User: The target is the bacterial enzyme dTDP-4-dehydrorhamnose 3,5-epimerase.
Target sequence: MKFKSLNISGVYKIIPKKLKDTRGFFLRNICEKILKKNKINFNVKQCNLSFNKKKFTFRGFHYSTNKHQENKILCVVNGKIENHIIDLRKNSKTFLKKTKVILDSKNNNLIYIPSGCANGFLTLENDTLVHYYMDNFFSENSKVYKGFRFDDPLFTIKFRKQPLIISKKDKEYKNITLY
Starting antibody, heavy (H:) then light (L:) variable domain, each numbered sequentially: VH: DVQLQESGPSLVKPSQTLSLTCSVTGDSVALGMWSWIRKFPGNRLEYMGYVYFSGRTKYNPSLKSRISITRDTSKNQYYLDLNSVTTEDTATYYCANGDLEYWGQGTLVTVSA VL: DIVLTQSPATLSVTPGNSVSLSCRASQSVSDQLHWYQQKSHESPRLLIKYESERASGIPSRFRGRGRGTRFRLSINSVETEDFGMYFCQQDEGDLDTFGGGTKLEIK

In silico complex, binder last:
Amino acid sequence: MKFKSLNISGVYKIIPKKLKDTRGFFLRNICEKILKKNKINFNVKQCNLSFNKKKFTFRGFHYSTNKHQENKILCVVNGKIENHIIDLRKNSKTFLKKTKVILDSKNNNLIYIPSGCANGFLTLENDTLVHYYMDNFFSENSKVYKGFRFDDPLFTIKFRKQPLIISKKDKEYKNITLY
Amino acid sequence: DVQLQESGPSLVKPSQTLSLTCSVTGDSVALGMWSWIRKFPGNRLEYMGYVYFSGRTKYNPSLKSRISITRDTSKNQYYLDLNSVTTEDTATYYCANGDLEYWGQGTLVTVSA
Amino acid sequence: DIVLTQSPATLSVTPGNSVSLSCRASQSVSDQLHWYQQKSHESPRLLIKYESERASGIPSRFRGRGRGTRFRLSINSVETEDFGMYFCQQDEGDLDTFGGGTKLEIK
Repeated sequence: MKFKSLNISGVYKIIPKKLKDTRGFFLRNICEKILKKNKINFNVKQCNLSFNKKKFTFRGFHYSTNKHQENKILCVVNGKIENHIIDLRKNSKTFLKKTKVILDSKNNNLIYIPSGCANGFLTLENDTLVHYYMDNFFSENSKVYKGFRFDDPLFTIKFRKQPLIISKKDKEYKNITLY
Repeated sequence: DVQLQESGPSLVKPSQTLSLTCSVTGDSVALGMWSWIRKFPGNRLEYMGYVYFSGRTKYNPSLKSRISITRDTSKNQYYLDLNSVTTEDTATYYCANGDLEYWGQGTLVTVSA
Repeated sequence: DIVLTQSPATLSVTPGNSVSLSCRASQSVSDQLHWYQQKSHESPRLLIKYESERASGIPSRFRGRGRGTRFRLSINSVETEDFGMYFCQQDEGDLDTFGGGTKLEIK
């Protein structure tokens, strides 16, 4: 299992080791022992599935406030996504940096996203199934979750395709305000 | 199958405007990101800019106000205009999609008096 | 702008030998580093995307590796069809940029 740094501090692309035989392959998707050896203290509390019937479905941008720490690991079980991350941690040396990672069911790569980074993804295939792990429970206090528009002019995110399907909630976000 | 095809003049005089068309099949100009790239004699590639599905454009600062990239979504085409050309603009011009996976065949444009 | 510096400018090799081409970025590009091949009178052809992922139909003798600012393209057991220009390209910045290229030629 390899861990590659990206241009946002604490964000890692995780490349699992596949053990192949005539039946297919086996890989460890999440292993807390391996994560800890790589200085990632991530204890799984909740796992979620996001099924996206149509390509060019966008979800985001979402982040949690400092009052609710929630690190995430994402992978794609079926299909393909263009995953975008923006560093909103004010004390980070990479504050306001953005990065893009392609995740799909062929490479089986994962992305580790620290709390305080915003995340959004655009599906590039129909029937895309995203599986992600959280090291905290989903908070029922909606005020700990924030979002902003996919087309926010501050970041000029480049999408491969126009997002065609966006929830009402995600469409109603405003552009981000930095104080 | 995404295909891109450049068309336009092969010879342009100095101080004139170079105008090229990219025709796209197998994908929609209205919904994507579409680029122009050129290759100079001596094999240097230069990314010129793009037009985005919102209509937003972004241009190489080296081309500043000389460049314009536009589109006609009803024809599924997008265009390059490069104003006030000099012999330094002699190059092979390519259109390509936003992630530079699909390229046109390229068209050589010579700027000569 | 993110500057990509390729070295060497020219690489002469006997078919069957292996080579390695370098690309250095002026700042981190994460994994947003891609490699293209361009033969005479052809359009650029995508070889490697996202640092190490081979594009569809690319032979396994082409391998990409690197991280951050330092990237390499390896070609194991060069074949006669492999001679031509090789470019790295990044799309992490606001605009894409290309390296200056490496010419792979027969020794």
Every structure and every gain, loss or tie discussed here is a computed estimate, not a measurement. The first candidate carries L:Y50W, in the second light-chain CDR. What does the tyrosine do, and how does the replacement fare?

Expert: L:Tyr50 lies against target Ile102. The replacement is predicted to be neutral, so the parent sequence keeps tyrosine. In the model, L:Trp50 still covers Ile102 and also reaches target Arg160. Both side chains are large and aromatic, which probably explains why one substitutes for the other so easily.

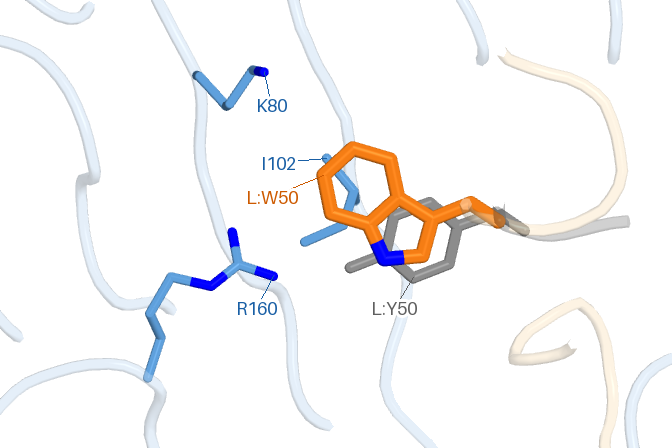
L:Y50W near target Lys80, Ile102 and Arg160, with the old side chain in gray, the new one in orange and the target's residues in blue. Each close-up shows one of several predicted models, with close polar atoms joined by dashes; the text counts only contacts that most of the models share.

User: Next is L:E51V, one position along in the same loop. What is at stake there?

Expert: L:Glu51 forms a salt bridge with target Lys4 and also rests against it. Valine is predicted to be strongly deleterious, and the parent sequence stays unchanged. The model can't place this candidate reliably, so no new contacts can be read from it. A likely reason is the lost charge: valine is neutral and can't pair with a lysine.

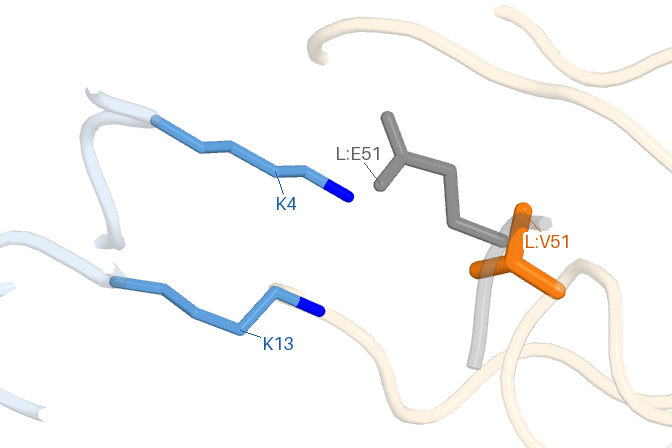
L:E51V beside target Lys4 and Lys13.

User: Now the heavy chain. What does H:L31F, in the first CDR, change?

Expert: H:Leu31 packs against target Gln162, and the two residues also share a hydrogen bond between their backbones. The candidate is predicted to bind much more weakly, so leucine remains. Its modelled pose is too uncertain to show what H:Phe31 would touch. Phenylalanine is bulkier than leucine, and the extra size may not fit here, though that is only an inference.

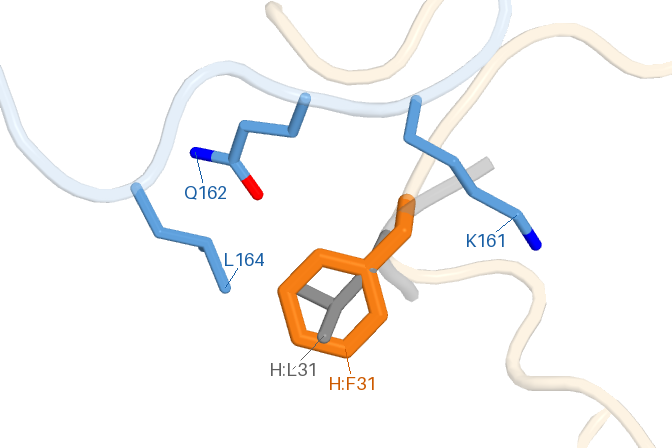
H:L31F near target Lys161, Gln162 and Leu164.

User: What about L:S30G, in the first light-chain CDR? Serine looks busy there.

Expert: It is. L:Ser30 packs on target Leu6 and Asn7, and it hydrogen-bonds to Asn7, including that residue's backbone, and to Thr99. Even so, removing the side chain is predicted to be beneficial, and L:S30G enters the parent sequence. L:Gly30 keeps only slight contact with Leu6 and Asn7. Elsewhere, the backbone of L:Asp94 gains a hydrogen bond to target Lys158, while L:Asp96 loses its salt bridge with that same lysine. These contacts don't explain the gain.

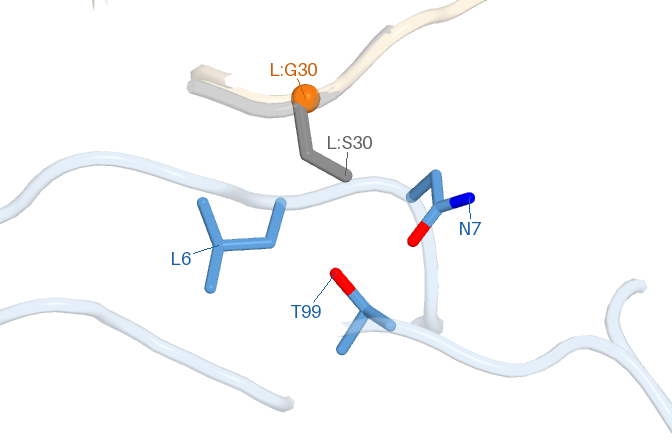
L:S30G near target Leu6, Asn7 and Thr99.

User: The next candidate carries two replacements, H:G32N in the first heavy CDR and H:F53Y in the second. What do the original residues do?

Expert: H:Gly32 makes only light contact with target Arg160 and Lys161. H:Phe53 does far more, packing across Phe159, Lys161, Gln162 and Pro163. Together the replacements are predicted to be strongly deleterious, and neither is kept. The complex has no dependable modelled pose, so the new contacts are unknown. Both changes add polarity, but this candidate can't show which of them does the damage.

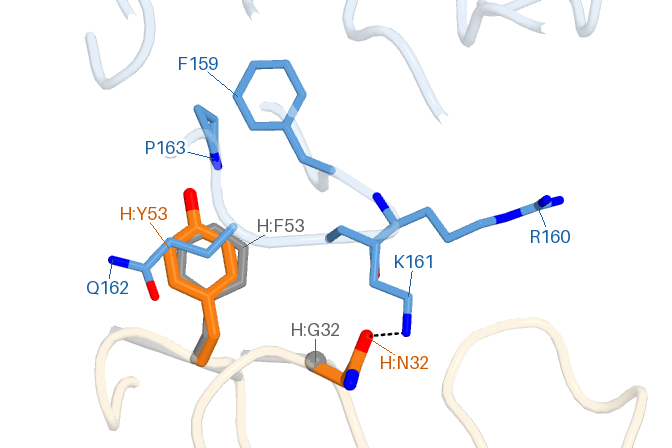
H:G32N and H:F53Y near target Phe159, Arg160, Lys161, Gln162 and Pro163.

User: Then take position 53 alone, with H:F53L. Leucine is still nonpolar.

Expert: The residue being replaced is the same phenylalanine, set against Phe159, Lys161, Gln162 and Pro163 of the target. The predicted effect is strongly negative, and phenylalanine stays. Again, the model settles on no trustworthy arrangement. Since leucine is nonpolar too, greasiness alone seems not to be enough; the flat aromatic ring probably matters.

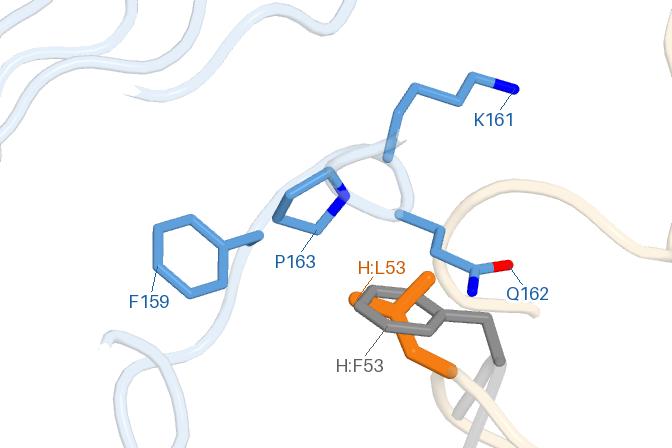
H:F53L laid onto the earlier design's pose, near target Phe159, Lys161, Gln162 and Pro163.

User: H:M33Y is next, back in the first heavy CDR. What does the methionine contribute?

Expert: H:Met33 packs on target Lys158. Tyrosine is predicted to bind more tightly, so H:M33Y joins L:S30G in the parent sequence. H:Tyr33 still covers Lys158 and now reaches target Arg160 as well. H:Asp99 also comes to rest against Arg160, although L:Gly93 loses its backbone hydrogen bond to Lys158. The wider contact across two long, basic side chains is a plausible source of the gain.

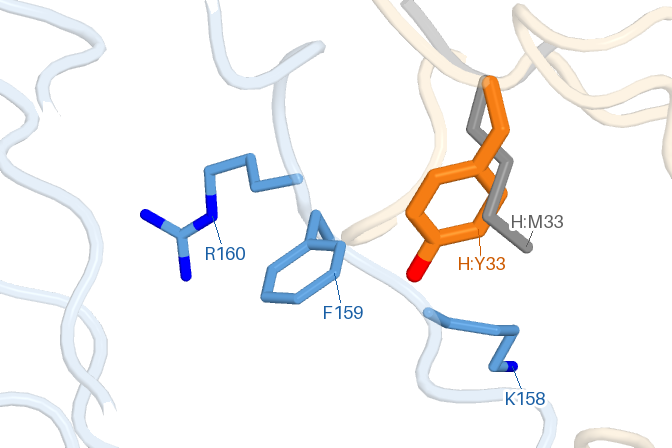
H:M33Y near target Lys158, Phe159 and Arg160.

User: With tyrosine now at 33, how does H:L31F do on this new parent sequence?

Expert: Here H:Leu31 touches target Leu164 as well as Gln162, and it keeps the backbone hydrogen bond to Gln162. Phenylalanine is predicted to be harmful, though less severely than on the starting sequence, and leucine stays. This time the pose can be read: H:Phe31 still packs on Gln162 but loses both the backbone bond and Leu164. The result fits the earlier suspicion that the larger side chain is poorly accommodated.

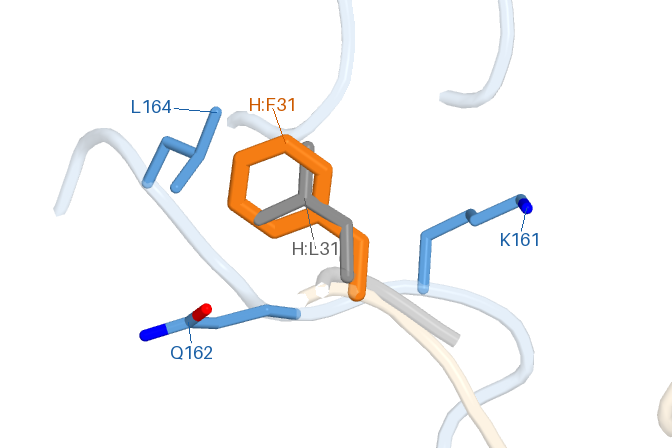
H:L31F, on the parent sequence with H:Tyr33, near target Lys161, Gln162 and Leu164.

User: Does position 33 need an aromatic ring? The candidate is H:Y33I.

Expert: H:Tyr33 packs on target Lys158 and Arg160. Isoleucine is predicted to make no real difference, so the parent sequence keeps its tyrosine. H:Ile33 touches the same two residues. That suggests the ring itself isn't essential, and that a side chain covering both Lys158 and Arg160 may be what counts.

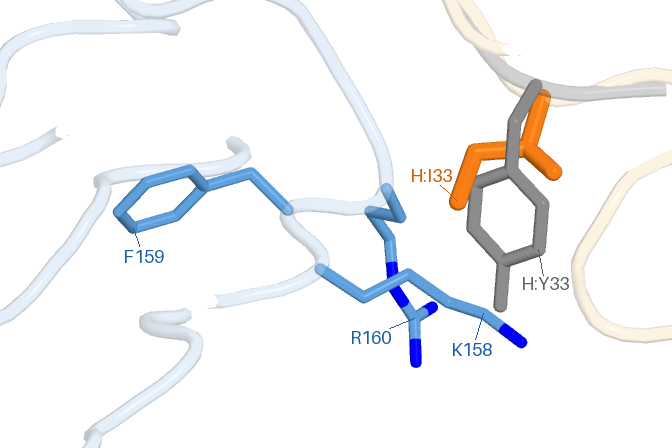
H:Y33I near target Lys158, Phe159 and Arg160.

User: Now H:F53Y without any change at position 32. What does it show?

Expert: H:Phe53 still spans target Phe159, Lys161, Gln162 and Pro163. The replacement is predicted to be deleterious, so it isn't adopted. H:Tyr53 holds on to Lys161, Gln162 and Pro163 but loses Phe159. Tyrosine keeps the ring and adds a polar hydroxyl, which may suit this nonpolar contact less well. H:F53Y therefore does harm by itself, while the part played by H:G32N in the earlier pair remains open.

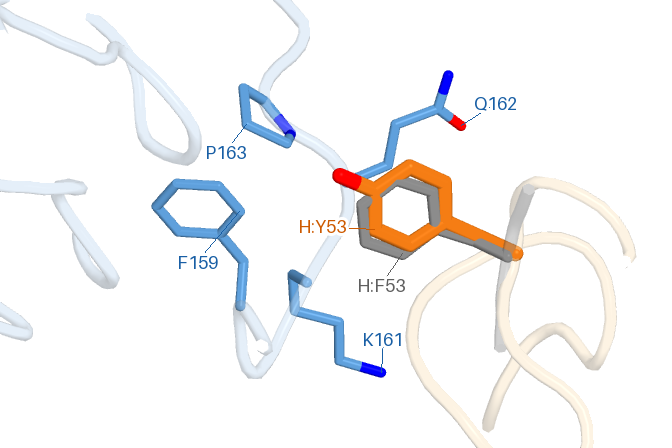
H:F53Y near target Phe159, Lys161, Gln162 and Pro163.

User: Target Lys161 is close by, so could an acid work there? The candidate is H:F53D.

Expert: The phenylalanine being given up has the same four neighbors as before. Aspartate is predicted to bind far more weakly, and it is rejected. No confident placement emerges, so whether H:Asp53 would meet Lys161 can't be said. Aspartate is small, charged and without a ring, so any attraction to the lysine apparently doesn't make up for the lost nonpolar surface.

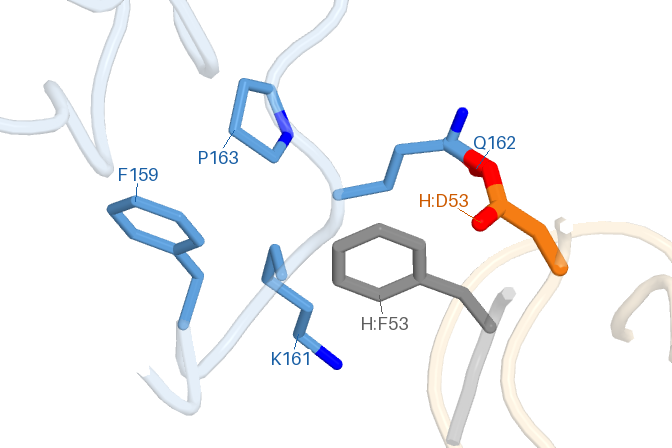
H:F53D near target Phe159, Lys161, Gln162 and Pro163.

User: Another pair follows: H:D27E in the first heavy CDR and L:Y50K in the second light CDR. What do those residues hold?

Expert: H:Asp27 forms a salt bridge with target Lys161. L:Tyr50 packs on Ile102 and, in this parent sequence, hydrogen-bonds to Arg160. The pair is predicted to be strongly deleterious, and both original residues stay. H:Glu27 keeps the salt bridge, whereas L:Lys50 still touches Ile102 but places its positive charge near Arg160. That repulsion is a reasonable suspect, yet the two replacements weren't separated.

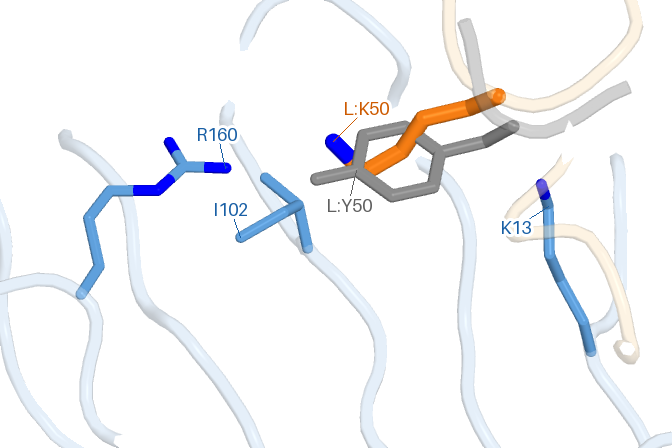
L:Y50K near target Lys13, Ile102 and Arg160.

User: And H:L31V together with H:Y52W?

Expert: H:Leu31 contributes its backbone hydrogen bond to target Gln162 and packs on Gln162 and Leu164. The side chain of H:Tyr52, in the second CDR, hydrogen-bonds to the backbone of Ile157 and Phe159 and packs on Lys158. The predicted effect is strongly negative, and neither replacement is carried forward. The pose is too unsure to give new contacts. Tryptophan lacks tyrosine's hydroxyl and valine is smaller than leucine, so either could contribute; the pair can't say which does.

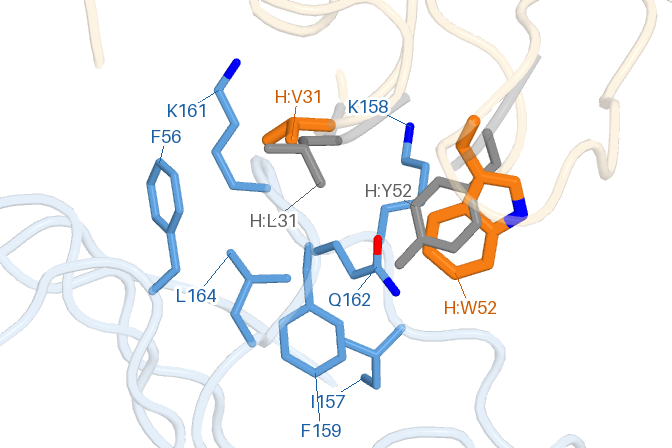
H:L31V and H:Y52W laid onto the earlier design's pose, near target Phe56, Ile157, Lys158, Phe159, Lys161, Gln162 and Leu164.

User: The next candidate restores serine with L:G30S and adds L:E92Q in the third light CDR. What is there now?

Expert: L:Gly30 barely meets target Leu6 and Asn7, while L:Glu92 packs on Asn7 and hydrogen-bonds to it. The combination is predicted to be neutral, so the parent sequence keeps Gly30 and Glu92. L:Ser30 recovers its packing and its hydrogen bonds to Asn7 and Thr99, and L:Gln92 turns to the backbone of target Lys98. Several heavy-chain contacts with Arg160 and Leu164 disappear, which may offset those gains. Any separate effect of either replacement is hidden.

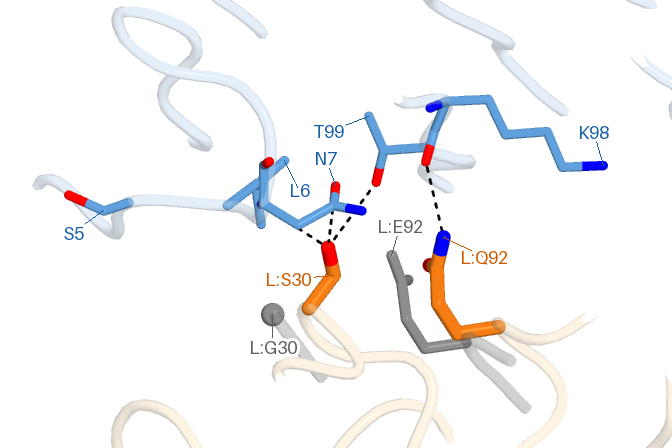
L:G30S and L:E92Q near target Ser5, Leu6, Asn7, Lys98 and Thr99.

User: What if the small residue at heavy position 32 becomes large and basic, as in H:G32R?

Expert: H:Gly32 only grazes target Arg160 and Lys161. The replacement is predicted to be harmless but no improvement, and glycine stays. H:Arg32 hydrogen-bonds to the backbone of Arg160 and packs on Lys161, but it also sits near that lysine with the same charge, and H:Asp27 loses its salt bridge there. New contact and charge repulsion may roughly cancel.

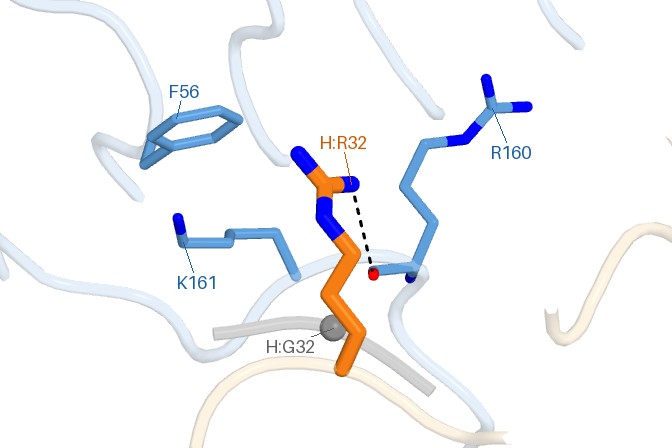
H:G32R near target Phe56, Arg160 and Lys161.

User: Next, H:D99E in the third heavy CDR is paired with L:E92L in the third light CDR. What are the originals doing?

Expert: H:Asp99 forms a salt bridge with target Arg160 and packs on it. L:Glu92 packs on and hydrogen-bonds to Asn7. Together the replacements are predicted to be strongly beneficial, and both enter the parent sequence. H:Glu99 bridges to Lys100 as well as Arg160, despite lying near the like-charged target Glu82. L:Leu92 keeps its packing on Asn7 but gives up the hydrogen bond. The longer acid's second salt bridge is an attractive explanation, but the credit can't be divided between the two.

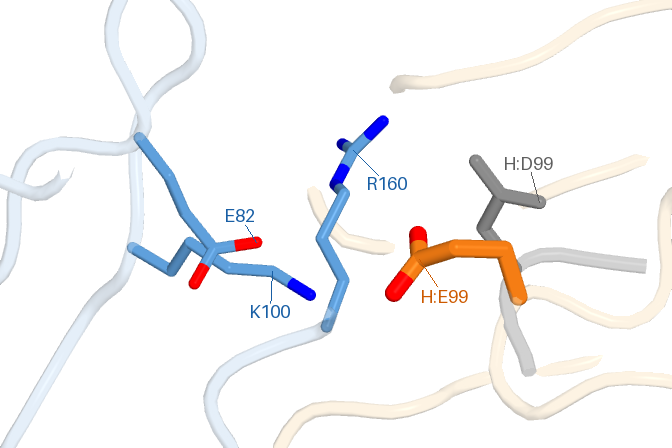
H:D99E near target Glu82, Lys100 and Arg160.

User: Which sequence is the best overall, and what does this target want from a binder?

Expert: The best is this last one, which combines L:S30G, H:M33Y, H:D99E and L:E92L and is predicted to bind far more tightly than the start.
Final antibody, heavy then light variable domain: VH: DVQLQESGPSLVKPSQTLSLTCSVTGDSVALGYWSWIRKFPGNRLEYMGYVYFSGRTKYNPSLKSRISITRDTSKNQYYLDLNSVTTEDTATYYCANGELEYWGQGTLVTVSA VL: DIVLTQSPATLSVTPGNSVSLSCRASQSVGDQLHWYQQKSHESPRLLIKYESERASGIPSRFRGRGRGTRFRLSINSVETEDFGMYFCQQDLGDLDTFGGGTKLEIK

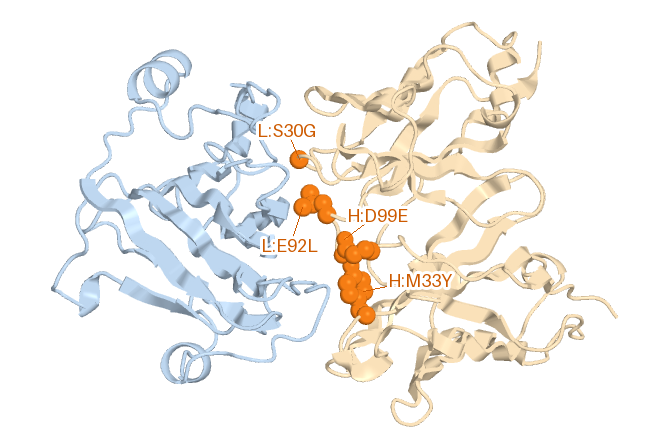
The whole final complex, with the target in pale blue, the binder in pale orange and the side chains that differ from the start as orange spheres.

User: And the general lessons?

Expert: The site is rich in lysine and arginine, so the predictions favor well-placed acids. L:Glu51 facing Lys4 is the clearest case, since valine there is strongly disfavored. H:Glu99, reaching Lys100 and Arg160, looks promising, though it was only tried alongside L:E92L.

Position H:53 wants phenylalanine: leucine, tyrosine and aspartate are all predicted to be worse. H:31 favors leucine over phenylalanine, while valine was tested only together with H:Y52W, so the need for H:Tyr52 is also unsettled. At H:33, tyrosine improves on methionine and isoleucine matches tyrosine, which favors a side chain that covers both Lys158 and Arg160.

Some positions are more forgiving. H:32 tolerates arginine without gaining from it, and L:50 accepts tyrosine or tryptophan. At L:30, glycine helps at first, but restoring serine alongside L:E92Q costs nothing overall, so its advantage may depend on the surrounding sequence.

What the predictions advise against is losing the acid at L:51, or trading the phenylalanine at H:53 for a smaller or more polar residue. A positive charge at L:50, near Arg160, is also suspect, though that case rests on a paired change.